Shaping a nanobody against a flavin reductase

This site on a flavin reductase family protein from Aquibium poses a problem of mixed chemistry. Methionines and other nonpolar residues lie among arginines, acidic side chains and loop backbone, so a binder must cover greasy surface without leaving polar groups stranded.

Target sequence: MDPTRFRQAMRLHAAGVCIVASGSGEERHGMTVSSVTSVSAEPPLVLVCLNRNASCHDPITAAPAFSVNILAAHQTEVAMAFAGATGLSGPRKFEIGRWTQTSAPVLDTALQTLLCEPAGRHDAGTHTILIGRVVEALGSGGDGALVNFDGAMREVAASTRRAA

Starting nanobody: DVQLVESGGGLVQPGGSLRLSCAYSGSIDSIQAMDWYRQAPGKERELVAGIIKNDGSKADSTNYADSVKGRFTISRDSAKNTVYLQMNSLKPEDTAVYYCNAVSLDRLDVPLYWGQGTQVTVSS

Predicted complex (target, then binder):
């Protein structure tokens, strides 16, 4: 199957925009992804697919901890910065957005941040499937979501508060 | 396939103006960010200006290198699939090949697309 047609088809599979980050100080690394999937509740596992040619691939997959930052609707600018816009590279990307250091960098005002320990990996074609065991979830969850759909980032409004 | 075509470069005297255009075509339905870079002979490619498309009625976000703030303006015409760089008060230091790039957010990757470049020469 032609890779261009495959990518076109996959654009129609709506997915939340996330930033995966690891390290501290001048060894911070991070990249925007739309490939995060929940894997298991018991134990709590997620996966993410990281391009093997990305500069952040080796440091993130080798780190003892990483964060999965689920982006809020208002966070398009930080999403694009960590996707390669703005010309910043390496730890200087973290000048965009506000980040709190824990075992991995945590994006302030993300819908949720999942703090993960590596729990396995599998190389598949152009990407590594990185499995993380979720050890903590941070965040308020009170804003709308940032979604990758049909070649664009879309804002999905926050749900109304449930009655009852 | 996505193609980016820069135009509008040329020779201009110091203090003059040029407007660069970056038109895109191909299978991209939406571009999320477009940037202008420049590369002078013997130097590394540097960011000049960028524009990030925001959803809905929100204004686009723009950023500029310090060396061009107040002189250059980036803008977008979505009807023409074109991004412009208006360059005013040009200086000899602005002499470079100017490249546009486009950032698209894909499900698997974040593909970057580059144009071929357009030469800007500022000399008396």
């Amino acid at each position: 199957m032609d890779p261009t047609r495959f990518r076109q088809a996959m654009r129609l599979h709506a997915a939340g925009v996330c930033i995966v980050a690891s390290g501290s100080g001048e060894e911070r690394h991070g990249m925007t992804v739309s490939s995060v999937t929940s894997v298991s509740a018991e134990p709590p596992l997620v996966l993410v697919c990281l391009n093997r040619n990305a500069s952040c691939h080796d440091p993130i997959t080798a780190a003892p901890a990483f964060s999965v930052n689920i982006l809020a609707a208002h966070q398009t600018e930080v999403a694009m910065a960590f996707a390669g816009a703005t010309g910043l590279s390496g730890p200087r990307k973290f000048e965009i957005g506000r980040w709190t250091q824990t075992s991995a960098p945590v994006l302030d005002t993300a819908l949720q941040t999942l703090l993960c320990e590596p729990a396995g990996r599998h190389d598949a074609g152009t990407h590594t499937i990185l499995i993380g065991r979720v050890v903590e979830a941070l965040g308020s969850g009170g804003d709308g979501a940032l979604v990758n759909f049909d070649g664009a980032m879309r804002e999905v409004a926050a749900s109304t508060r449930r009655a009852a | 396939d996505v193609q980016l075509v820069e135009s509008g470069g040329g020779l201009v005297q110091p203090g003059g103006s040029l407007r660069l255009s970056c038109a895109y075509s191909g299978s991209i339905d939406s571009i999320q960010a477009m940037d202008w870079y420049r590369q002078a002979p013997g130097k590394e490619r540097e960011l000049v200006a960028g524009i990030i498309k925001n959803d809905g009625s929100k204004a686009d976000s723009t950023n500029y290198a310090d060396s061009v703030k107040g002189r250059f303006t980036i803008s977008r015409d979505s009807a023409k699939n074109t991004v412009y760089l208006q360059m005013n008060s040009l200086k000899p230091e602005d002499t470079a090949v100017y490249y546009c790039n486009a950032v698209s957010l894909d499900r698997l990757d974040v593909p970057l697309y580059w144009g071929q470049g357009t030469q800007v020469t500022v000399s008396s």

All structures and binding effects here come from computation, with none measured. Numbering is sequential along each chain and follows no antibody scheme. Each variant makes one replacement in the incumbent, the best design so far, and is compared with it.

1. Q: What does L108F, in the binder's CDR3, do to binding? A: It brings a predicted gain and is kept. Leucine lies against target F6, while phenylalanine also reaches target R7, M10 and H127, preserving the backbone hydrogen bond to H127. Binder S104 and L105 add hydrogen bonds to target R11. The broad ring probably covers this patch more fully.

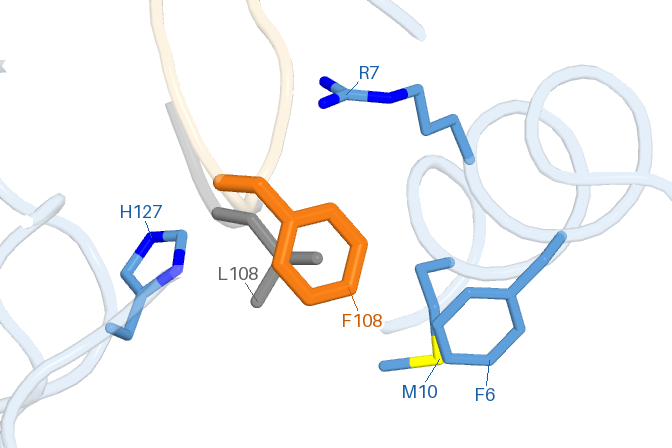
L108F, with the old side chain in gray, the new in orange, and target F6, R7, M10 and H127 in blue. Throughout, dashed lines are the polar contacts of just the one model drawn; the discussion ignores those that don't recur across predictions.

2. Q: How does Y113K, at the end of CDR3, fare? A: It is expected to reduce affinity greatly, so the incumbent stays. The tyrosine has no stable target contact, and the variant cannot be placed reliably, so contacts do not explain the loss. The ring may support the loop's own shape.

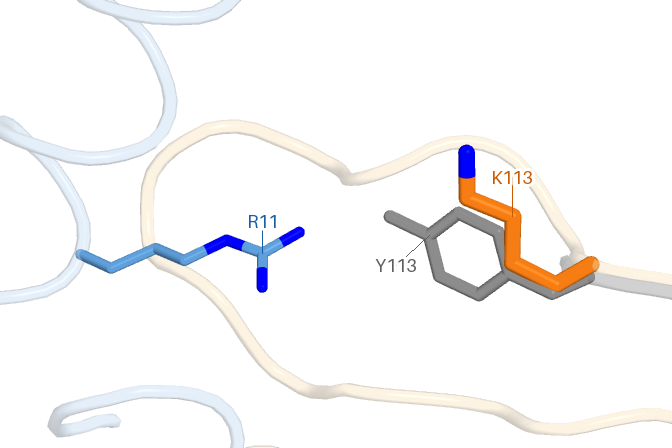
Y113K near target R11, with the variant overlaid on the earlier design's pose.

3. Q: What follows from R107N in CDR3? A: The result is a predicted loss, and arginine stays. It rests against target M10, H13 and A15, hydrogen bonding to the H13 side chain and the backbone of target H13 and S34. The variant's pose is uncertain, but asparagine is plausibly too short to span these partners.

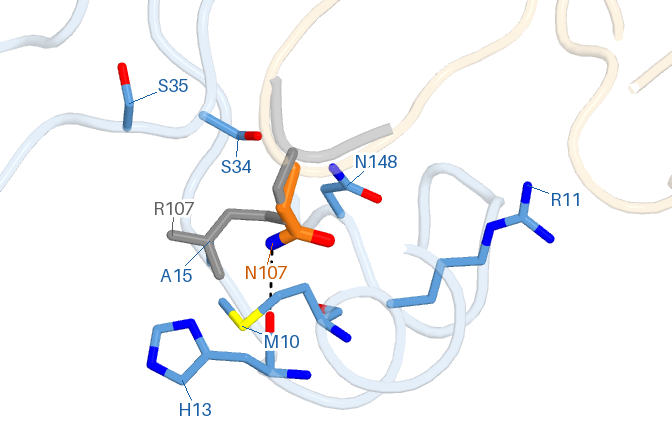
R107N among target M10, R11, H13, A15, S34, S35 and N148.

4. Q: What happens when Q32E turns a CDR1 amide into an acid? A: A large predicted loss leaves the incumbent in place. Glutamine contacts target M80, A152 and M153 and hydrogen bonds to the M153 backbone. No dependable pose emerges with glutamate. Its side chain cannot donate a hydrogen bond, and burying its charge beside methionines is probably costly.

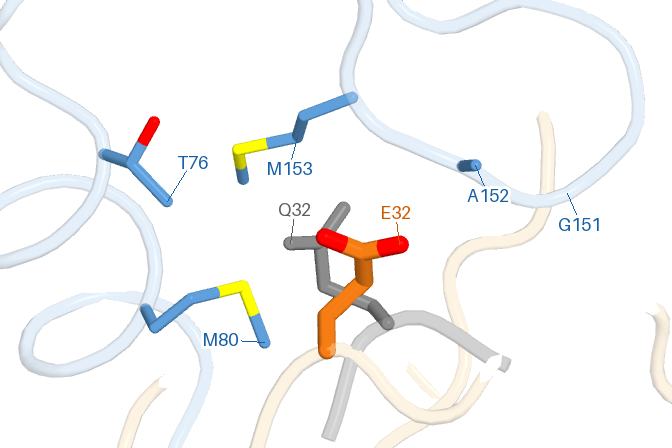
Q32E with target T76, M80, G151, A152 and M153.

5. Q: What is the effect of V110S in CDR3? A: It is expected to enhance affinity and joins the incumbent. Both side chains sit against target A83. Elsewhere, binder D35 and Y37 gain hydrogen bonds to the backbone of target T86 and G87 respectively, while binder S104 and L105 lose theirs to target R11. The smaller residue may let the nanobody settle toward the loop carrying T86.

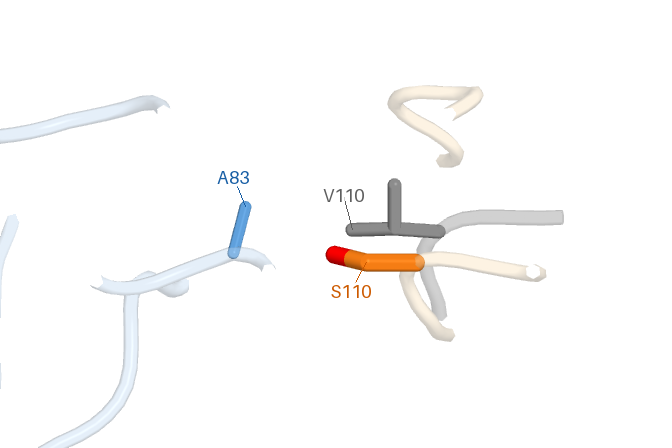
V110S beside target A83.

6. Q: How does adding a side chain through G56L in CDR2 affect binding? A: Predicted affinity is about the same, and glycine stays. Neither residue holds a lasting contact with the target, although binder D55 loses its packing against target R154. The added nonpolar group seems to have nothing to cover.

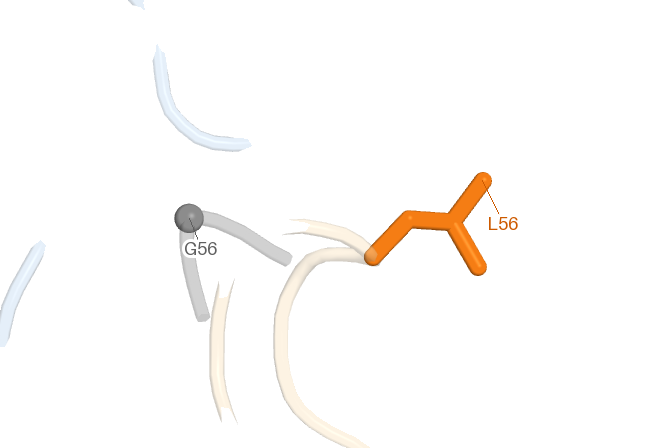
G56L, with the old binder overlaid on the new pose and no target residue close enough to draw.

7. Q: What comes of D109L in CDR3? A: The predicted loss is large, so aspartate remains. Its salt bridge to target R7 gives way to simple packing. Binder N54, R107 and F108 also lose hydrogen bonds, though binder L105 gains contacts. Leucine is similar in size, which suggests that this position needs a charged or polar group.

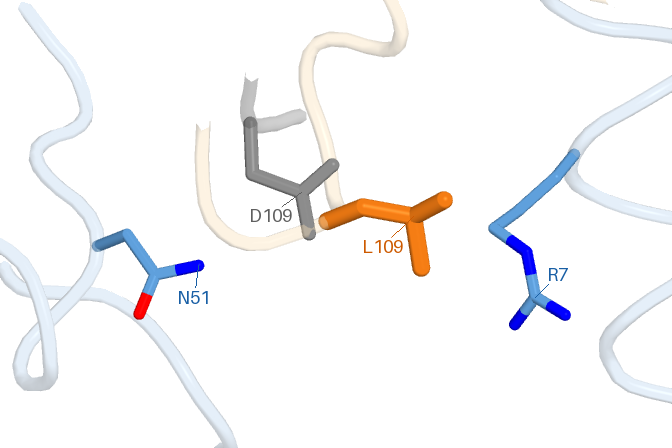
D109L with target R7 and N51.

8. Q: How does P111Y, also in CDR3, compare? A: It gives a predicted gain and is carried forward. Proline makes no consistent contact, and tyrosine only grazes target R7. Binder D109 gains a hydrogen bond to target N51, and binder S110 to the target A83 backbone, while losses include the salt bridge from binder D106 to R7. The benefit may come from the loop adjusting once proline's constraint is gone.

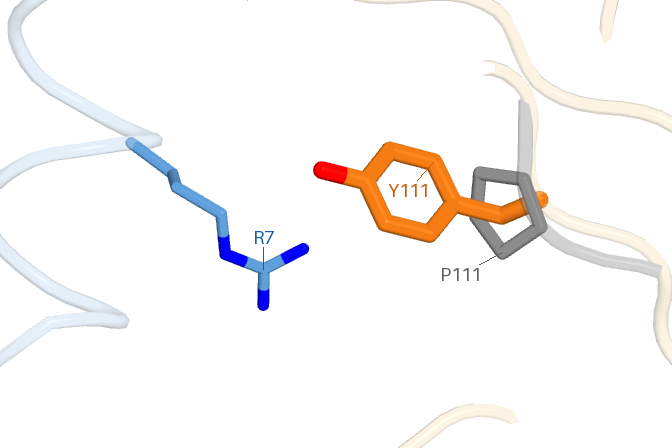
P111Y beside target R7.

9. Q: What does S30D in CDR1 change? A: Predicted binding is essentially level, and serine stays. Serine hydrogen bonds to the backbone of target G151. Aspartate still lies against G151 but exchanges that bond for a salt bridge with target R11, apparently an even trade.

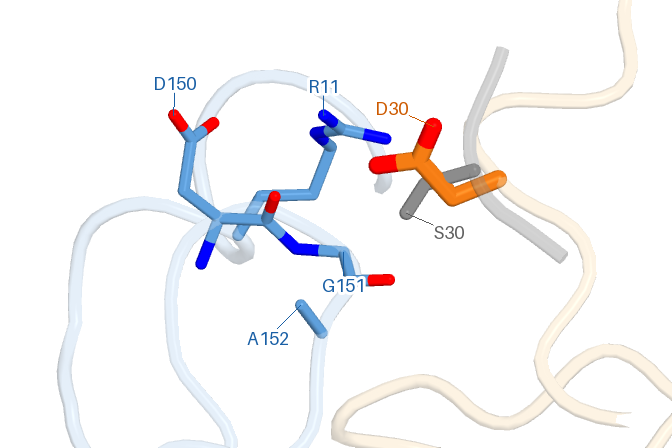
S30D with target R11, D150, G151 and A152.

10. Q: What happens when L105A shortens a CDR3 side chain? A: Little change in affinity is expected, and the incumbent stands. Leucine only skims target T32, A83, N148 and M153. With alanine, the binder backbone hydrogen bonds to N148 and binder F108 meets target H127, but binder R107 loses contacts. Leucine's loose fit probably contributes little.

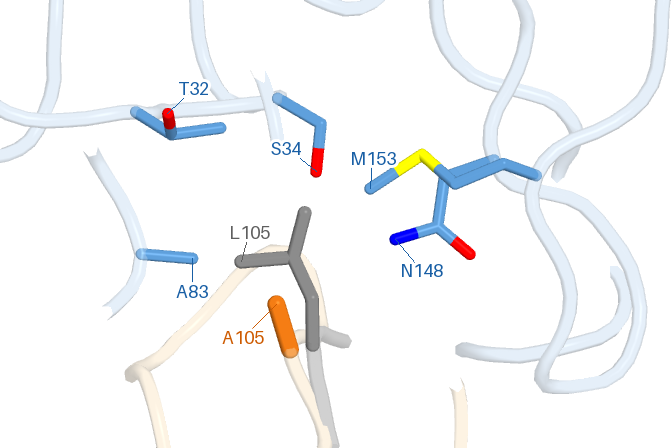
L105A among target T32, S34, A83, N148 and M153.

11. Q: How does K53Q, which removes a charge from CDR2, turn out? A: It is expected to reduce affinity and is dropped. Lysine lightly touches target T76, whereas glutamine finds no regular partner. Binder D55 loses its packing and hydrogen bond with target E155, though binder D29 gains a bond to target Q8. Lysine may act indirectly by helping to position CDR2.

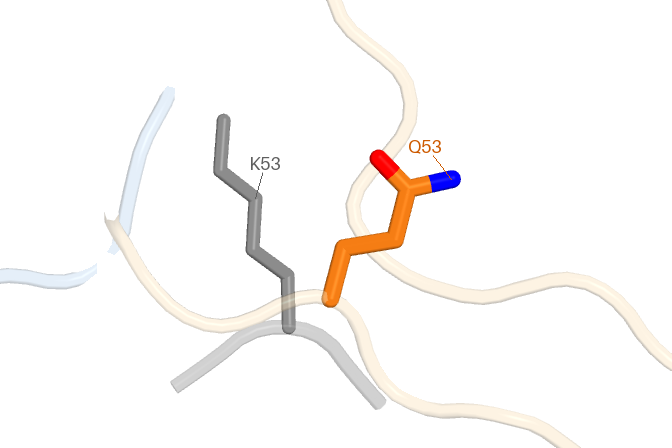
K53Q, with no target residue near enough to be shown.

12. Q: What results from Y111D in CDR3? A: A predicted loss follows, so tyrosine is retained. Its light touch on target R7 disappears, and aspartate forms no stable contact despite its complementary charge. Binder D106 pairs with R7 instead, while binder D55 and K58 lose contacts with target E155. An opposite charge nearby seems insufficient without suitable geometry.

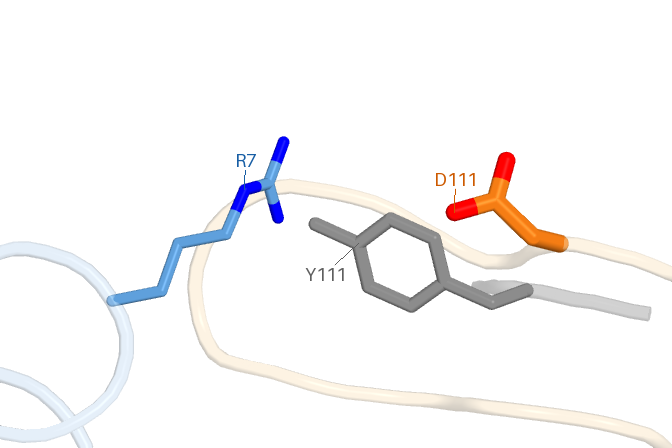
Y111D beside target R7.

13. Q: What does the nonpolar replacement S30L do in CDR1? A: It is predicted to be roughly neutral and is not adopted. Leucine gives up serine's contacts with target G151 and leans on target R11, while binder R107 loses its bond to the target S34 backbone. With serine, aspartate and leucine faring alike, this position appears tolerant.

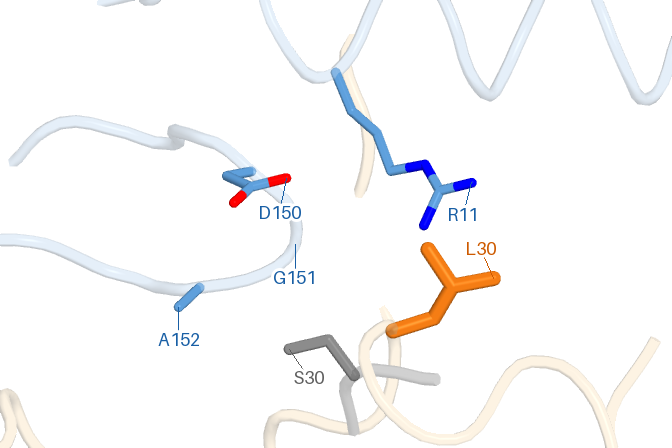
S30L with target R11, D150, G151 and A152.

14. Q: How does moving a branch point through L112I in CDR3 affect binding? A: Expected affinity hardly moves, so leucine remains. It brushes target A83 and G84, while isoleucine sits more firmly against G84 alone. The two isomers probably cover a similar amount of surface.

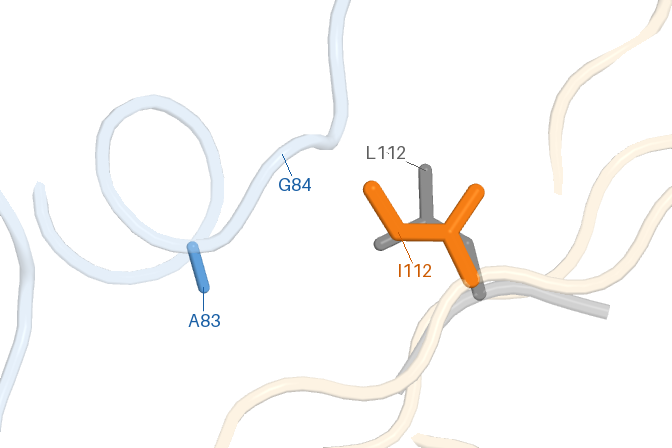
L112I beside target A83 and G84.

15. Q: What is the outcome of L105H in CDR3? A: It is expected to enhance affinity, and the variant becomes the incumbent. In place of leucine's glancing contacts, histidine fits against target T32, V33 and M153, hydrogen bonds to target S34 and bonds through its backbone to target N148. Binder R107 and S110 lose bonds to the target backbone. Since alanine also made the N148 bond without benefit, the ring's fit and polarity are the likelier cause.

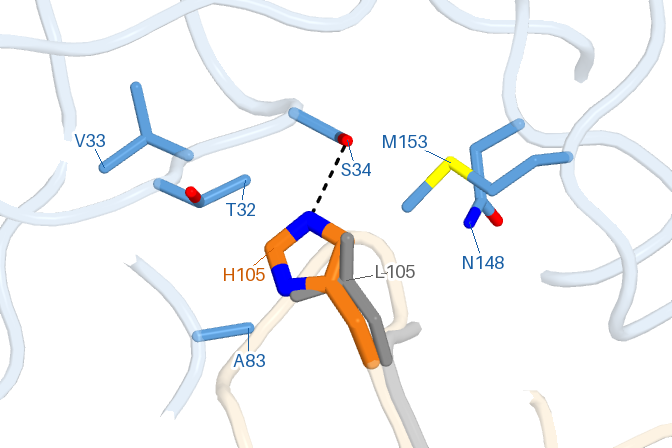
L105H among target T32, V33, S34, A83, N148 and M153.

16. Q: What does I52A in CDR2 bring? A: It brings a large predicted loss, and isoleucine stays. Isoleucine presses against target E77 and M80, which alanine does not reach. Binder D29, S30 and D109 pick up contacts elsewhere, but these apparently cannot make up for the lost packing.

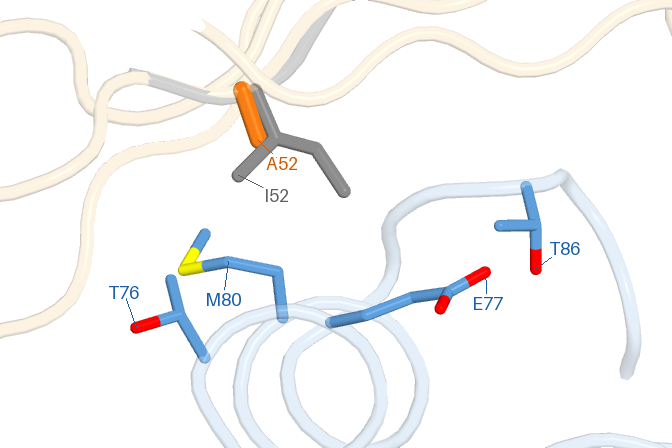
I52A with target T76, E77, M80 and T86.

The best design overall is variant 15, which carries L105H, L108F, V110S and P111Y. Together they give a large predicted gain over the starting nanobody, with a confidently modelled interface.

Final sequence: DVQLVESGGGLVQPGGSLRLSCAYSGSIDSIQAMDWYRQAPGKERELVAGIIKNDGSKADSTNYADSVKGRFTISRDSAKNTVYLQMNSLKPEDTAVYYCNAVSHDRFDSYLYWGQGTQVTVSS

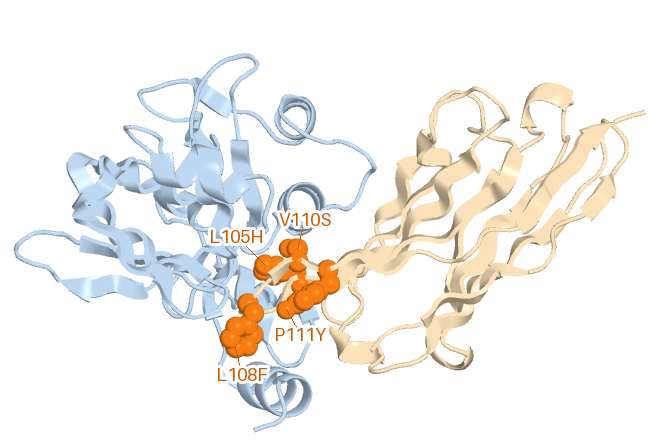
The whole final complex, with the target in pale blue, the binder in pale orange and the side chains changed by L105H, L108F, V110S and P111Y as orange spheres.

The predictions favor a binder whose CDR3 combines packing with hydrogen bonding. That means a polar ring at binder position 105 against target T32 to S34, a long arginine at 107 reaching target H13, and an aromatic ring at 108 over target F6, R7 and M10. They also favor aspartate at 109, which pairs with target R7 or N51 depending on the design, a small serine at 110, and tyrosine over proline or aspartate at 111. Outside CDR3, the surface around target M80 is best served by a neutral amide at binder position 32 and a substantial nonpolar side chain at 52.

The models argue against shortening binder I52 or R107, making Q32 acidic or making D109 nonpolar. They also favor keeping binder K53 and Y113, despite their scant contact with the target. Binder positions 30, 56 and 112 accept the replacements tried, but with no predicted gain.